Mutating a Helical Minibinder Against a Paracoccus Response Regulator

The starting design was an 80-residue minibinder that laid its second and third helices against a mostly helical face of a response regulator from Paracoccus.

Target sequence: MFSPLQQQDVRLPHKTALVDAGHCPCILIVEDEPIIAIDLRIIFHEHGYDVLGPATSVDMALRLLNRARPDVAVLDANLRGQTIAPVAERLQSLQIPFFLSSAYEAAQLQTVKVLANVENVQKPIEESRLLAAARRALGST

Starting binder sequence: QHRNRGLPAKERKRILKKEFRELFAAKRKANREGSAKRRIKEDQDFVIDFIDNIPDDDIDLFDQLEDLLPRRWRIFLARQ

In silico complex, binder last:
């Protein structure tokens, strides 16, 4: 379950101060559709983020999280043949904020406890909504 | 149109890489900031590696990538 308290309880260095101090935020991208992964990577790079990934599987995402600590993550809830829940649970335990980019509607996401109440940027990807969701996730303390 | 469909996968990859390198070079020329140039280089390296690793028999992925270059990604990579 992604409770609002779990989002709100993430205690990383203050995200607003990182952006204001000229620190480049780092975003983890978990997306298995290669064309979408390339789009996401370029969008975030153009807007001053460093990118971790893209990770195309749960195992790859978990391995990246063992080696680096992103400031925020965007997760595709529609990884083929895999539930994204283990990555979301790992991010919660690390107190790293995240949001979803998926074709799922809100009712479908509520059936997965760790994803219920997590902001979703519904596909097809719209750049301004994606960037706003990342900023909101970074700003939640 | 998938005009390169009859070509061997090695040649389709070569053409794609050449076209992406040209697009990324134009984007680097348009950007003066060192951090922007670094990120553009990272994106170029990512795309080139992705193309190198397309399975030879993944016709749909070749078709998708070849369709996107003349339309969406030329506009996307040329902006800013």
């Amino acid at each position: 379950m992604f409770s609002p308290l779990q989002q709100q309880d993430v205690r990383l260095p203050h995200k607003t101060a990182l952006v204001d101090a000229g620190h480049c935020p780092c975003i983890l991208i978990v997306e298995d559709e290669p064309i979408i992964a390339i789009d996401l990577r370029i969008i975030f790079h153009e807007h001053g983020y460093d990118v971790l990934g893209p990770a195309t599987s749960v195992d790859m995402a978990l391995r990246l999280l063992n080696r680096a600590r992103p400031d925020v993550a965007v997760l595709d809830a529609n990884l083929r043949g895999q539930t994204i829940a283990p990555v979301a649970e790992r991010l919660q335990s690390l107190q790293i904020p995240f949001f979803l980019s998926s074709a799922y509607e809100a009712a479908q996401l509520q059936t997965v406890k760790v994803l219920a109440n997590v902001e979703n940027v519904q596909k097809p990807i719209e750049e301004s909504r994606l960037l706003a969701a990342a900023r909101r996730a970074l700003g939640s303390t | 149109q998938h005009r390169n469909r009859g070509l061997p996968a090695k040649e389709r990859k070569r053409i794609l890489k050449k076209e992406f390198r040209e697009l990324f070079a134009a984007k680097r020329k348009a950007n003066r900031e060192g951090s922007a140039k670094r990120r553009i280089k990272e994106d170029q390296d990512f795309v080139i590696d992705f193309i190198d690793n397309i399975p030879d028999d993944d016709i749909d992925l070749f078709d998708q990538l070849e369709d996107l270059l003349p339309r969406r990604w030329r506009i996307f990579l040329a902006r800013q």

Binder F46, V47 and F50 in helix 2, with L65, L68, W73, F76 and L77 in helix 3, covered a hydrophobic strip formed by target P34, I35, I38, I42 and I43. Salt bridges ran along its borders: helix 2 reached target R41 and D50, helix 3 reached target D39, E46 and E127, and helix 1 also met target E46.

All structures and binding outcomes here were predicted by computation, not measured. Each mutant was compared with its parent, the best design up to that point.

1. The binder mutation D43I replaced a helix 2 aspartate that formed a salt bridge with target R41, touched target I42 and hydrogen-bonded to target H45. Predicted affinity fell sharply relative to the parent. No reliable bound arrangement emerged, probably because isoleucine could supply neither the charge nor the hydrogen bond.

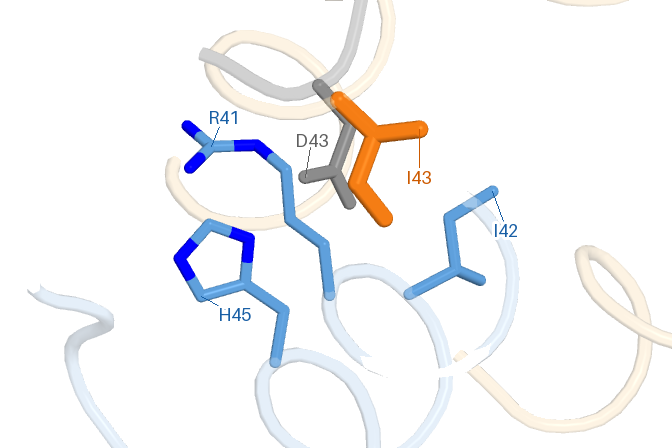
D43I laid onto the parent's pose, with the old side chain gray, the new one orange and target R41, I42 and H45 blue. In every panel, a dashed line is a polar contact in that particular model; the text goes by what most predictions agree on, which may be fewer bonds.

2. E42I changed the neighboring glutamate, which only grazed target R41 and H45. Given this mutation, the binder was expected to bind far worse. The isoleucine rested against target H45, but contacts elsewhere disappeared, including the salt bridge from binder R38 to target D50. The glutamate may have helped position this part of helix 2.

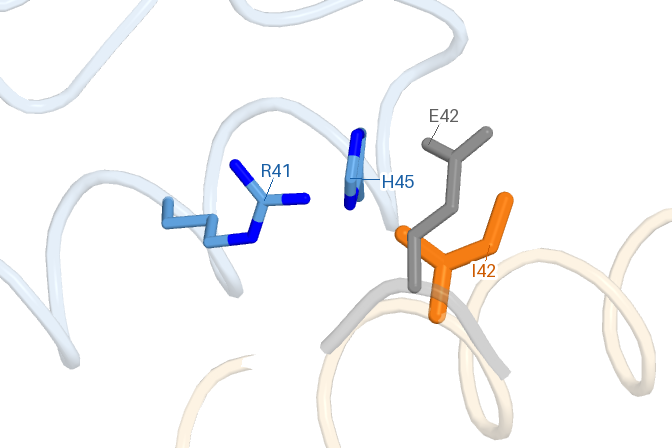
E42I beside target R41 and H45.

3. R39F removed a helix 2 arginine that lay against target H45, hydrogen-bonded to the backbone of target G48 and Y49, and paired with target D50. When it was modeled, the complex was destabilized. The binder sat differently, with the phenylalanine against target I38, suggesting that the arginine's polar contacts had anchored it to the target loop.

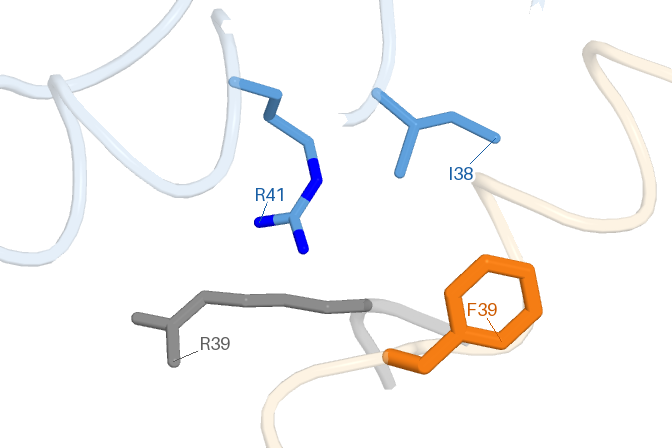
R39F near target I38 and R41, with the parent laid onto the new pose.

4. Q64T shortened a helix 3 glutamine that brushed target I35. Owing to this mutation, the predicted complex weakened greatly, and the binder could not be placed with confidence. So slight a contact did not explain the loss, although β-branched threonine may have suited the helix poorly.

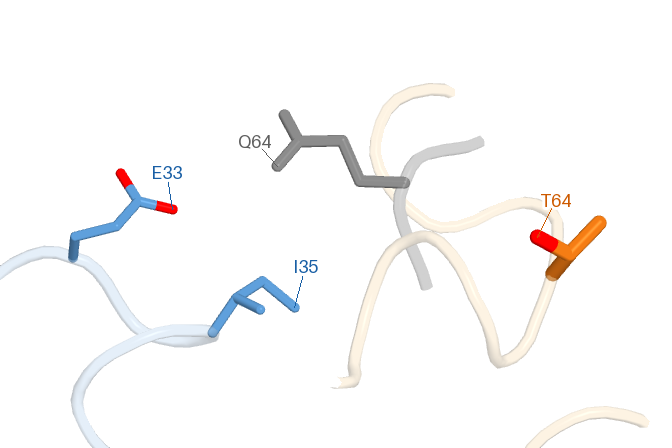
Q64T laid onto the parent's pose, near target E33 and I35.

5. V47I enlarged a helix 2 valine that rested on target I38. Predicted affinity rose sharply, and this mutant became the parent. The isoleucine kept that contact, while binder Q64, L68 and R72 gained contacts with target I35, D39 and E46, respectively, and binder K27 and F76 lost some packing. In this background, the extra carbon may have improved how the whole binder was seated.

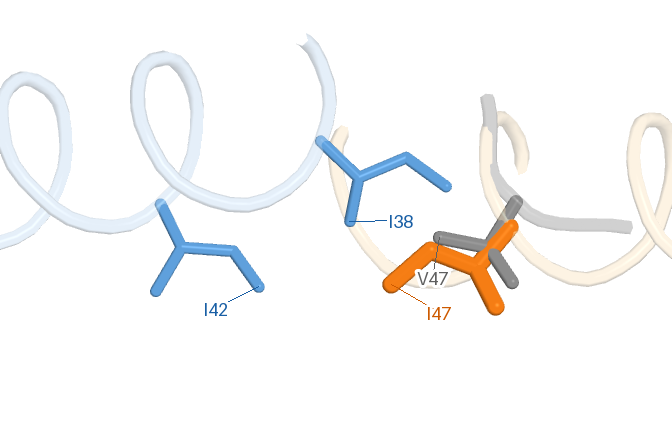
V47I beside target I38 and I42.

6. D43I/R72K removed the aspartate facing target R41 and H45, along with a helix 3 arginine that touched target I42 and paired with target D39, E46 and E127. With these mutations, the binder was expected to bind far worse. No dependable pose was found. D43I had already been damaging alone, so the lysine's effect could not be judged.

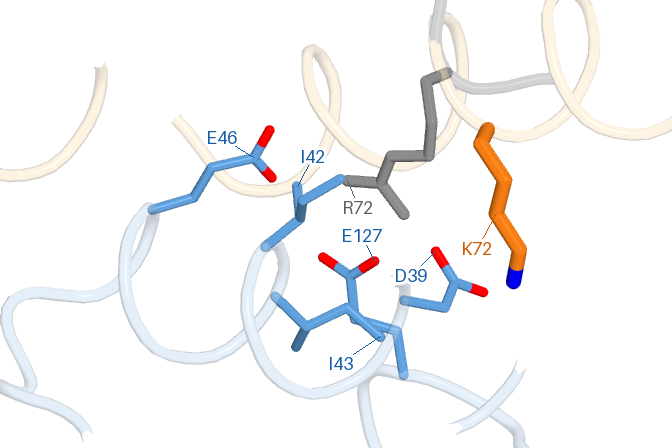
R72K laid onto the parent's pose, among target D39, I42, I43, E46 and E127.

7. R38S/L61N replaced a helix 2 arginine paired with target D50 and a helix 3 leucine covering target P34 and I35. When the pair was modeled, the complex was strongly destabilized and its arrangement became uncertain. The lost charge, the lost hydrophobic cover or both could have been responsible.

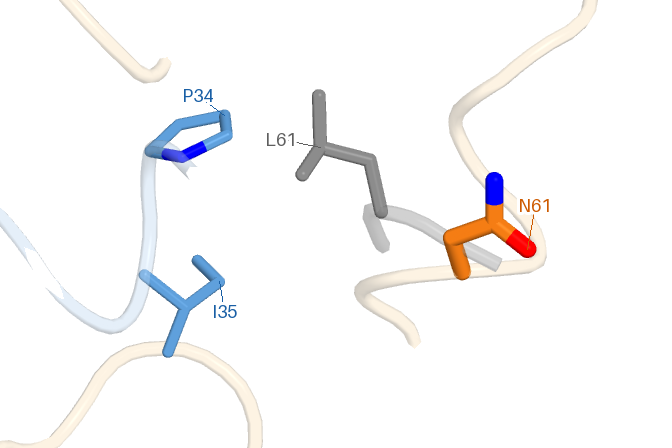
L61N laid onto the parent's pose, near target P34 and I35.

8. Q64I changed the glutamine that now lay against target I35. With this mutation, the modeled complex weakened greatly. Isoleucine still met target I35, but binder L68 and R71 lost hold of target D39, despite added packing by binder W73 and F76. As with threonine, β-branching may have disturbed helix 3.

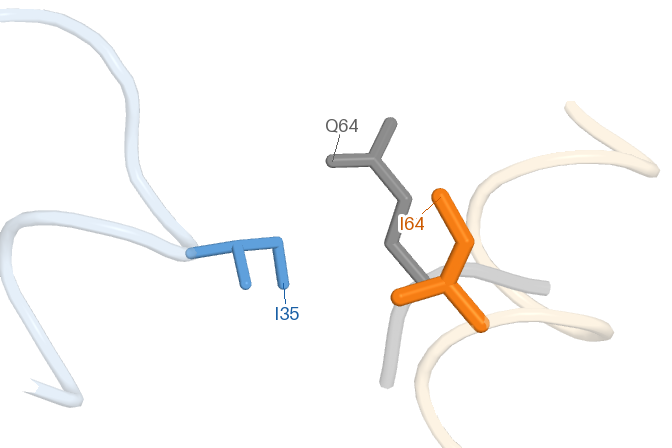
Q64I beside target I35.

9. F24M/F50Y altered a helix 1 ring that skimmed target I42 and a helix 2 ring covering target P34, I35 and I38. Predicted affinity roughly matched that of the parent, which was kept. The methionine made no lasting contact, and the tyrosine held target P34 and I38 but not I35. New packing by binder K27 and L68 may have compensated.

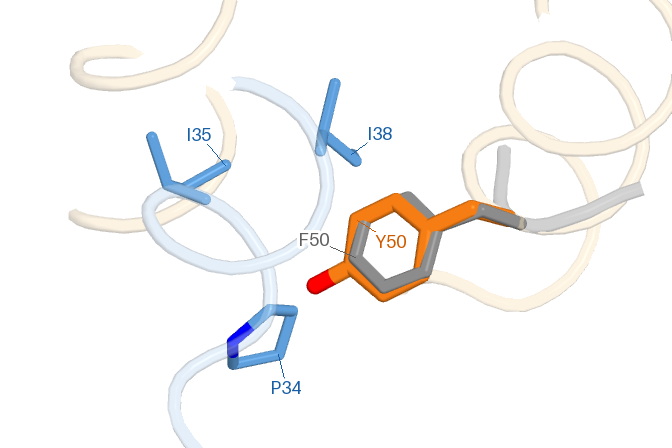
F50Y beside target P34, I35 and I38.

10. L65W put tryptophan in place of a helix 3 leucine that touched target I35. Given this mutation, the binder was predicted to bind far worse. The ring reached both I35 and I38 on the target, but binder F50, L61 and L68 all lost packing. Its bulk probably crowded these neighbors.

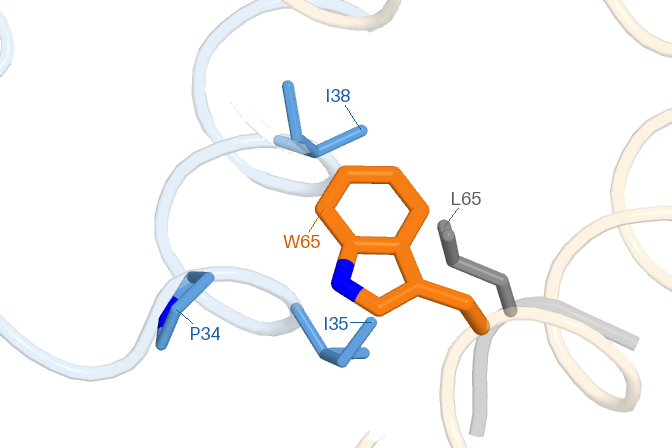
L65W beside target P34, I35 and I38.

11. D43G/L65A trimmed the aspartate facing target R41, I42 and H45 and the leucine on target I35. When it was modeled, the complex was severely destabilized, with no trustworthy pose. Lost polar contacts, a more flexible helix 2 and reduced hydrophobic cover were all plausible causes.

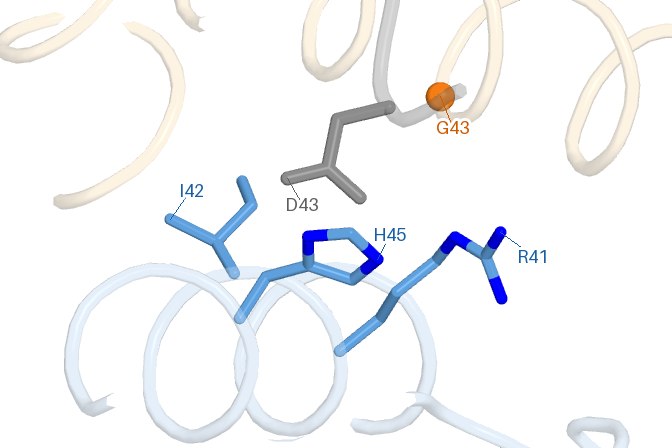
D43G near target R41, I42 and H45.

12. L69S changed a helix 3 leucine that had no persistent contact with the target. Owing to this mutation, the predicted complex weakened greatly. Serine made no such contact either, but nearby binder L68, R71 and R72 lost interactions with target D39 or E46. The leucine probably supported helix 3 from within the binder.

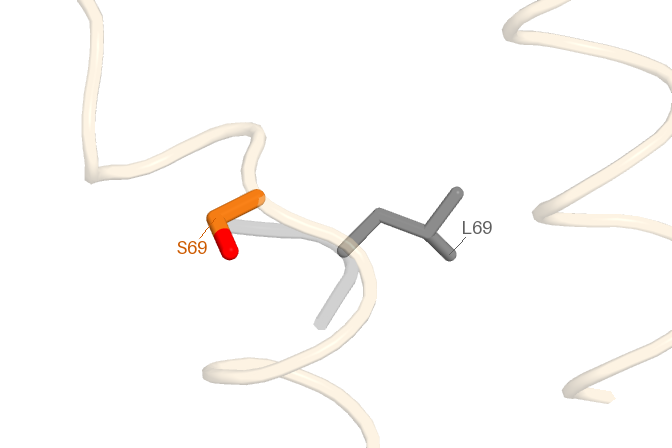
L69S with the parent laid onto the new pose and no target residue near enough to draw.

13. R71G/R79M removed helix 3 arginines, the first paired with target D39 and the second with target E46 and E127. Computed affinity dropped far below the parent's. Neither replacement engaged the target steadily, the binder shifted, and its R72 lost the bridge to target D39. Less positive charge beside this acidic patch was a likely cause, though glycine might also have loosened the helix.

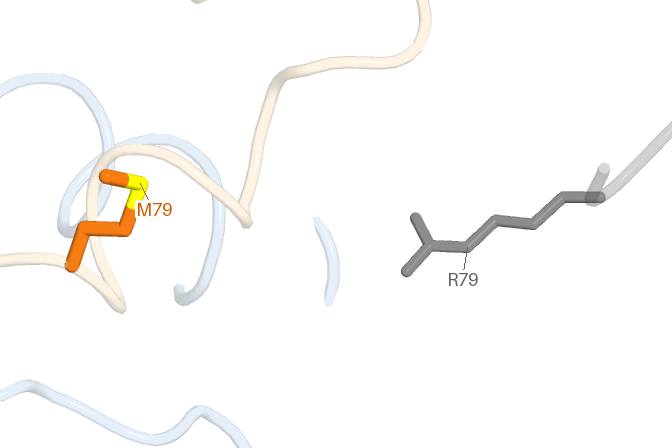
R79M with the parent laid onto the new pose and no target residue near enough to draw.

14. R71Y exchanged only the first of those arginines, the partner of target D39. With tyrosine there, the binder was expected to bind about as before, and the parent was retained. The ring merely grazed target D39 and E127. This salt bridge thus seemed dispensable, pointing to the glycine, R79M or their combination as the cause of the preceding loss.

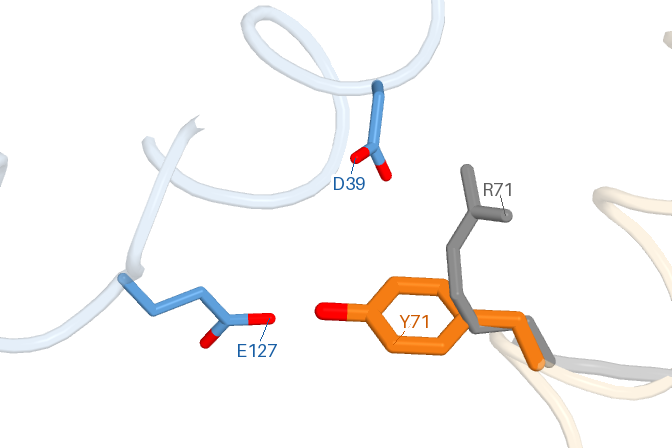
R71Y near target D39 and E127.

15. F20W/F46Y changed a helix 1 phenylalanine with no stable target contact and a helix 2 phenylalanine lying against target I38, R41 and P54. When the pair was modeled, the complex was stabilized, and this mutant became the parent. The tryptophan reached target I42, the tyrosine kept the old ring's partners, and binder L68 gained target I38. Fuller coverage of the hydrophobic strip probably helped, but neither mutation was tested alone.

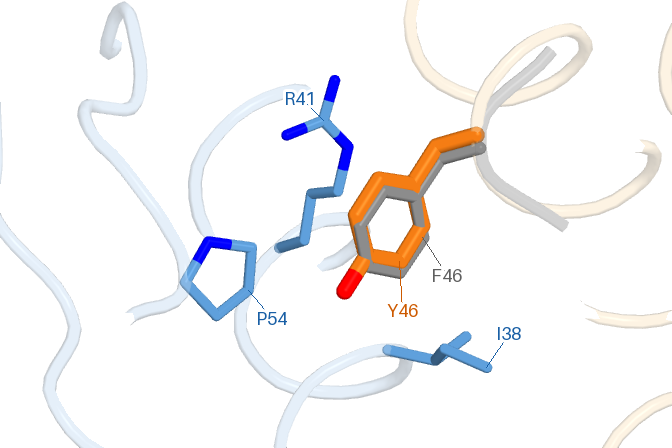
F46Y beside target I38, R41 and P54.

16. L61F enlarged the helix 3 leucine over target P34 and I35. The predicted complex held about as well as before, and the mutation was not carried forward. Phenylalanine kept the same partners, although binder L68 lost target I38. The site appeared to accept either hydrophobic shape.

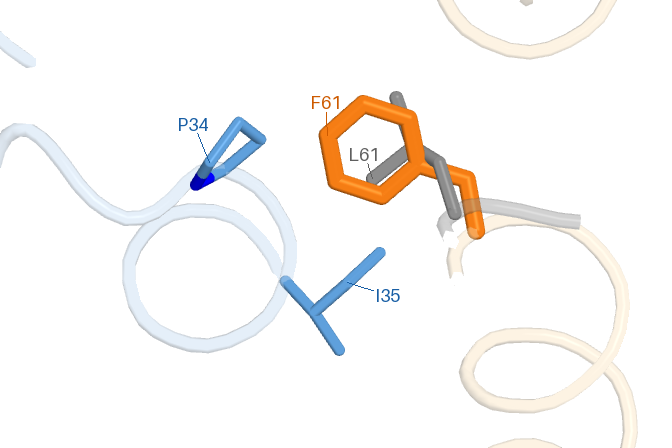
L61F beside target P34 and I35.

17. K27A/I47V removed a helix 1 lysine paired with target E46 and restored valine where isoleucine now touched target I38 and I42. Predicted affinity was close to that of the parent, which remained in place. Alanine made no lasting contact and valine only brushed target I38, while binder F24 settled against target I42. Packing from helix 1 may have made the isoleucine less important than before, though an offsetting effect of K27A was also possible.

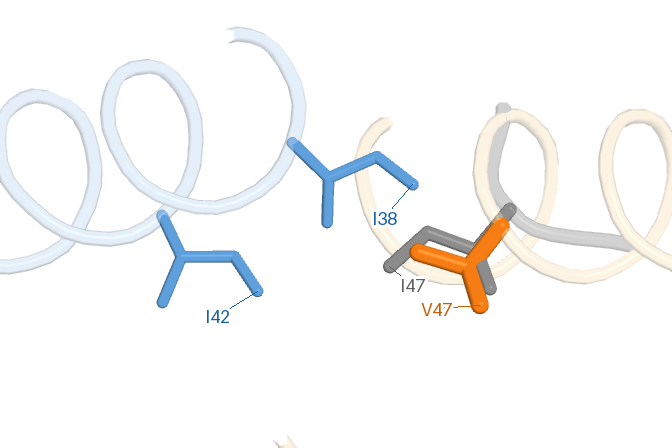
I47V beside target I38 and I42.

18. F50P/L68I replaced the helix 2 ring over target P34, I35 and I38 and a helix 3 leucine against target I35, I38 and D39. Given both mutations, the binder was expected to bind far worse. No convincing pose emerged. Proline probably disrupted helix 2 as well as removing the ring, but L68I could have contributed.

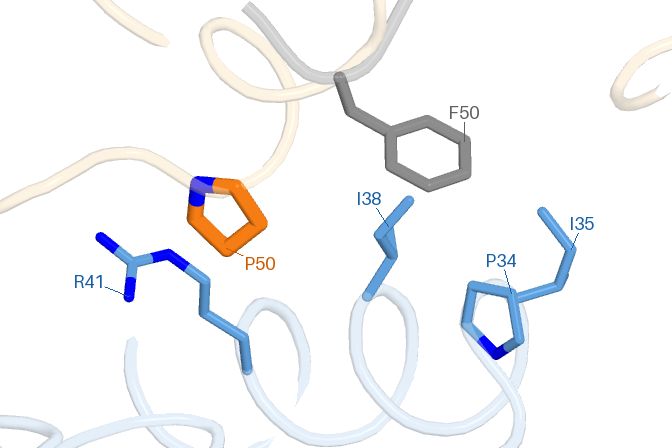
F50P laid onto the parent's pose, near target P34, I35, I38 and R41.

The best design overall was mutant 15, carrying F20W/F46Y/V47I. It had a confidently modeled interface and was predicted to bind far better than the starting design.

Final binder sequence: QHRNRGLPAKERKRILKKEWRELFAAKRKANREGSAKRRIKEDQDYIIDFIDNIPDDDIDLFDQLEDLLPRRWRIFLARQ

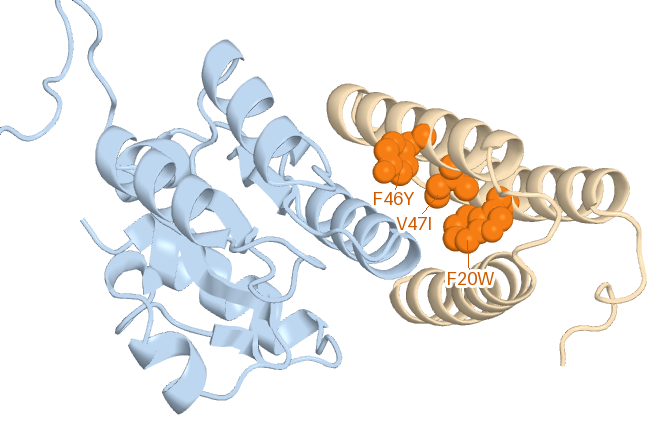
The final complex, with the target pale blue, the binder pale orange and the side chains changed from the start shown as orange spheres.

The predictions favored closely fitted hydrophobic cover over target P34, I35, I38 and I42. On the binder, this meant aromatic rings at 20, 46 and 50, leucine or phenylalanine at 61, and leucines at 65 and 68, apparently supported by L69. Isoleucine at 47 helped greatly in the starting background, though valine was tolerated later alongside K27A.

Around that strip, the predictions favored complementary charges: binder D43 facing target R41 and H45, binder R39 at the target segment from G48 to D50, and binder R72 and R79 at the acidic patch around target E46, although these last two were never changed alone. The charges of binder K27 and R71 appeared expendable. Changes to avoid in the binder included hydrophobic replacements at 39, 42 and 43, β-branched residues at 64, tryptophan at 65, serine at 69, and probably glycine or proline within the contacting helices.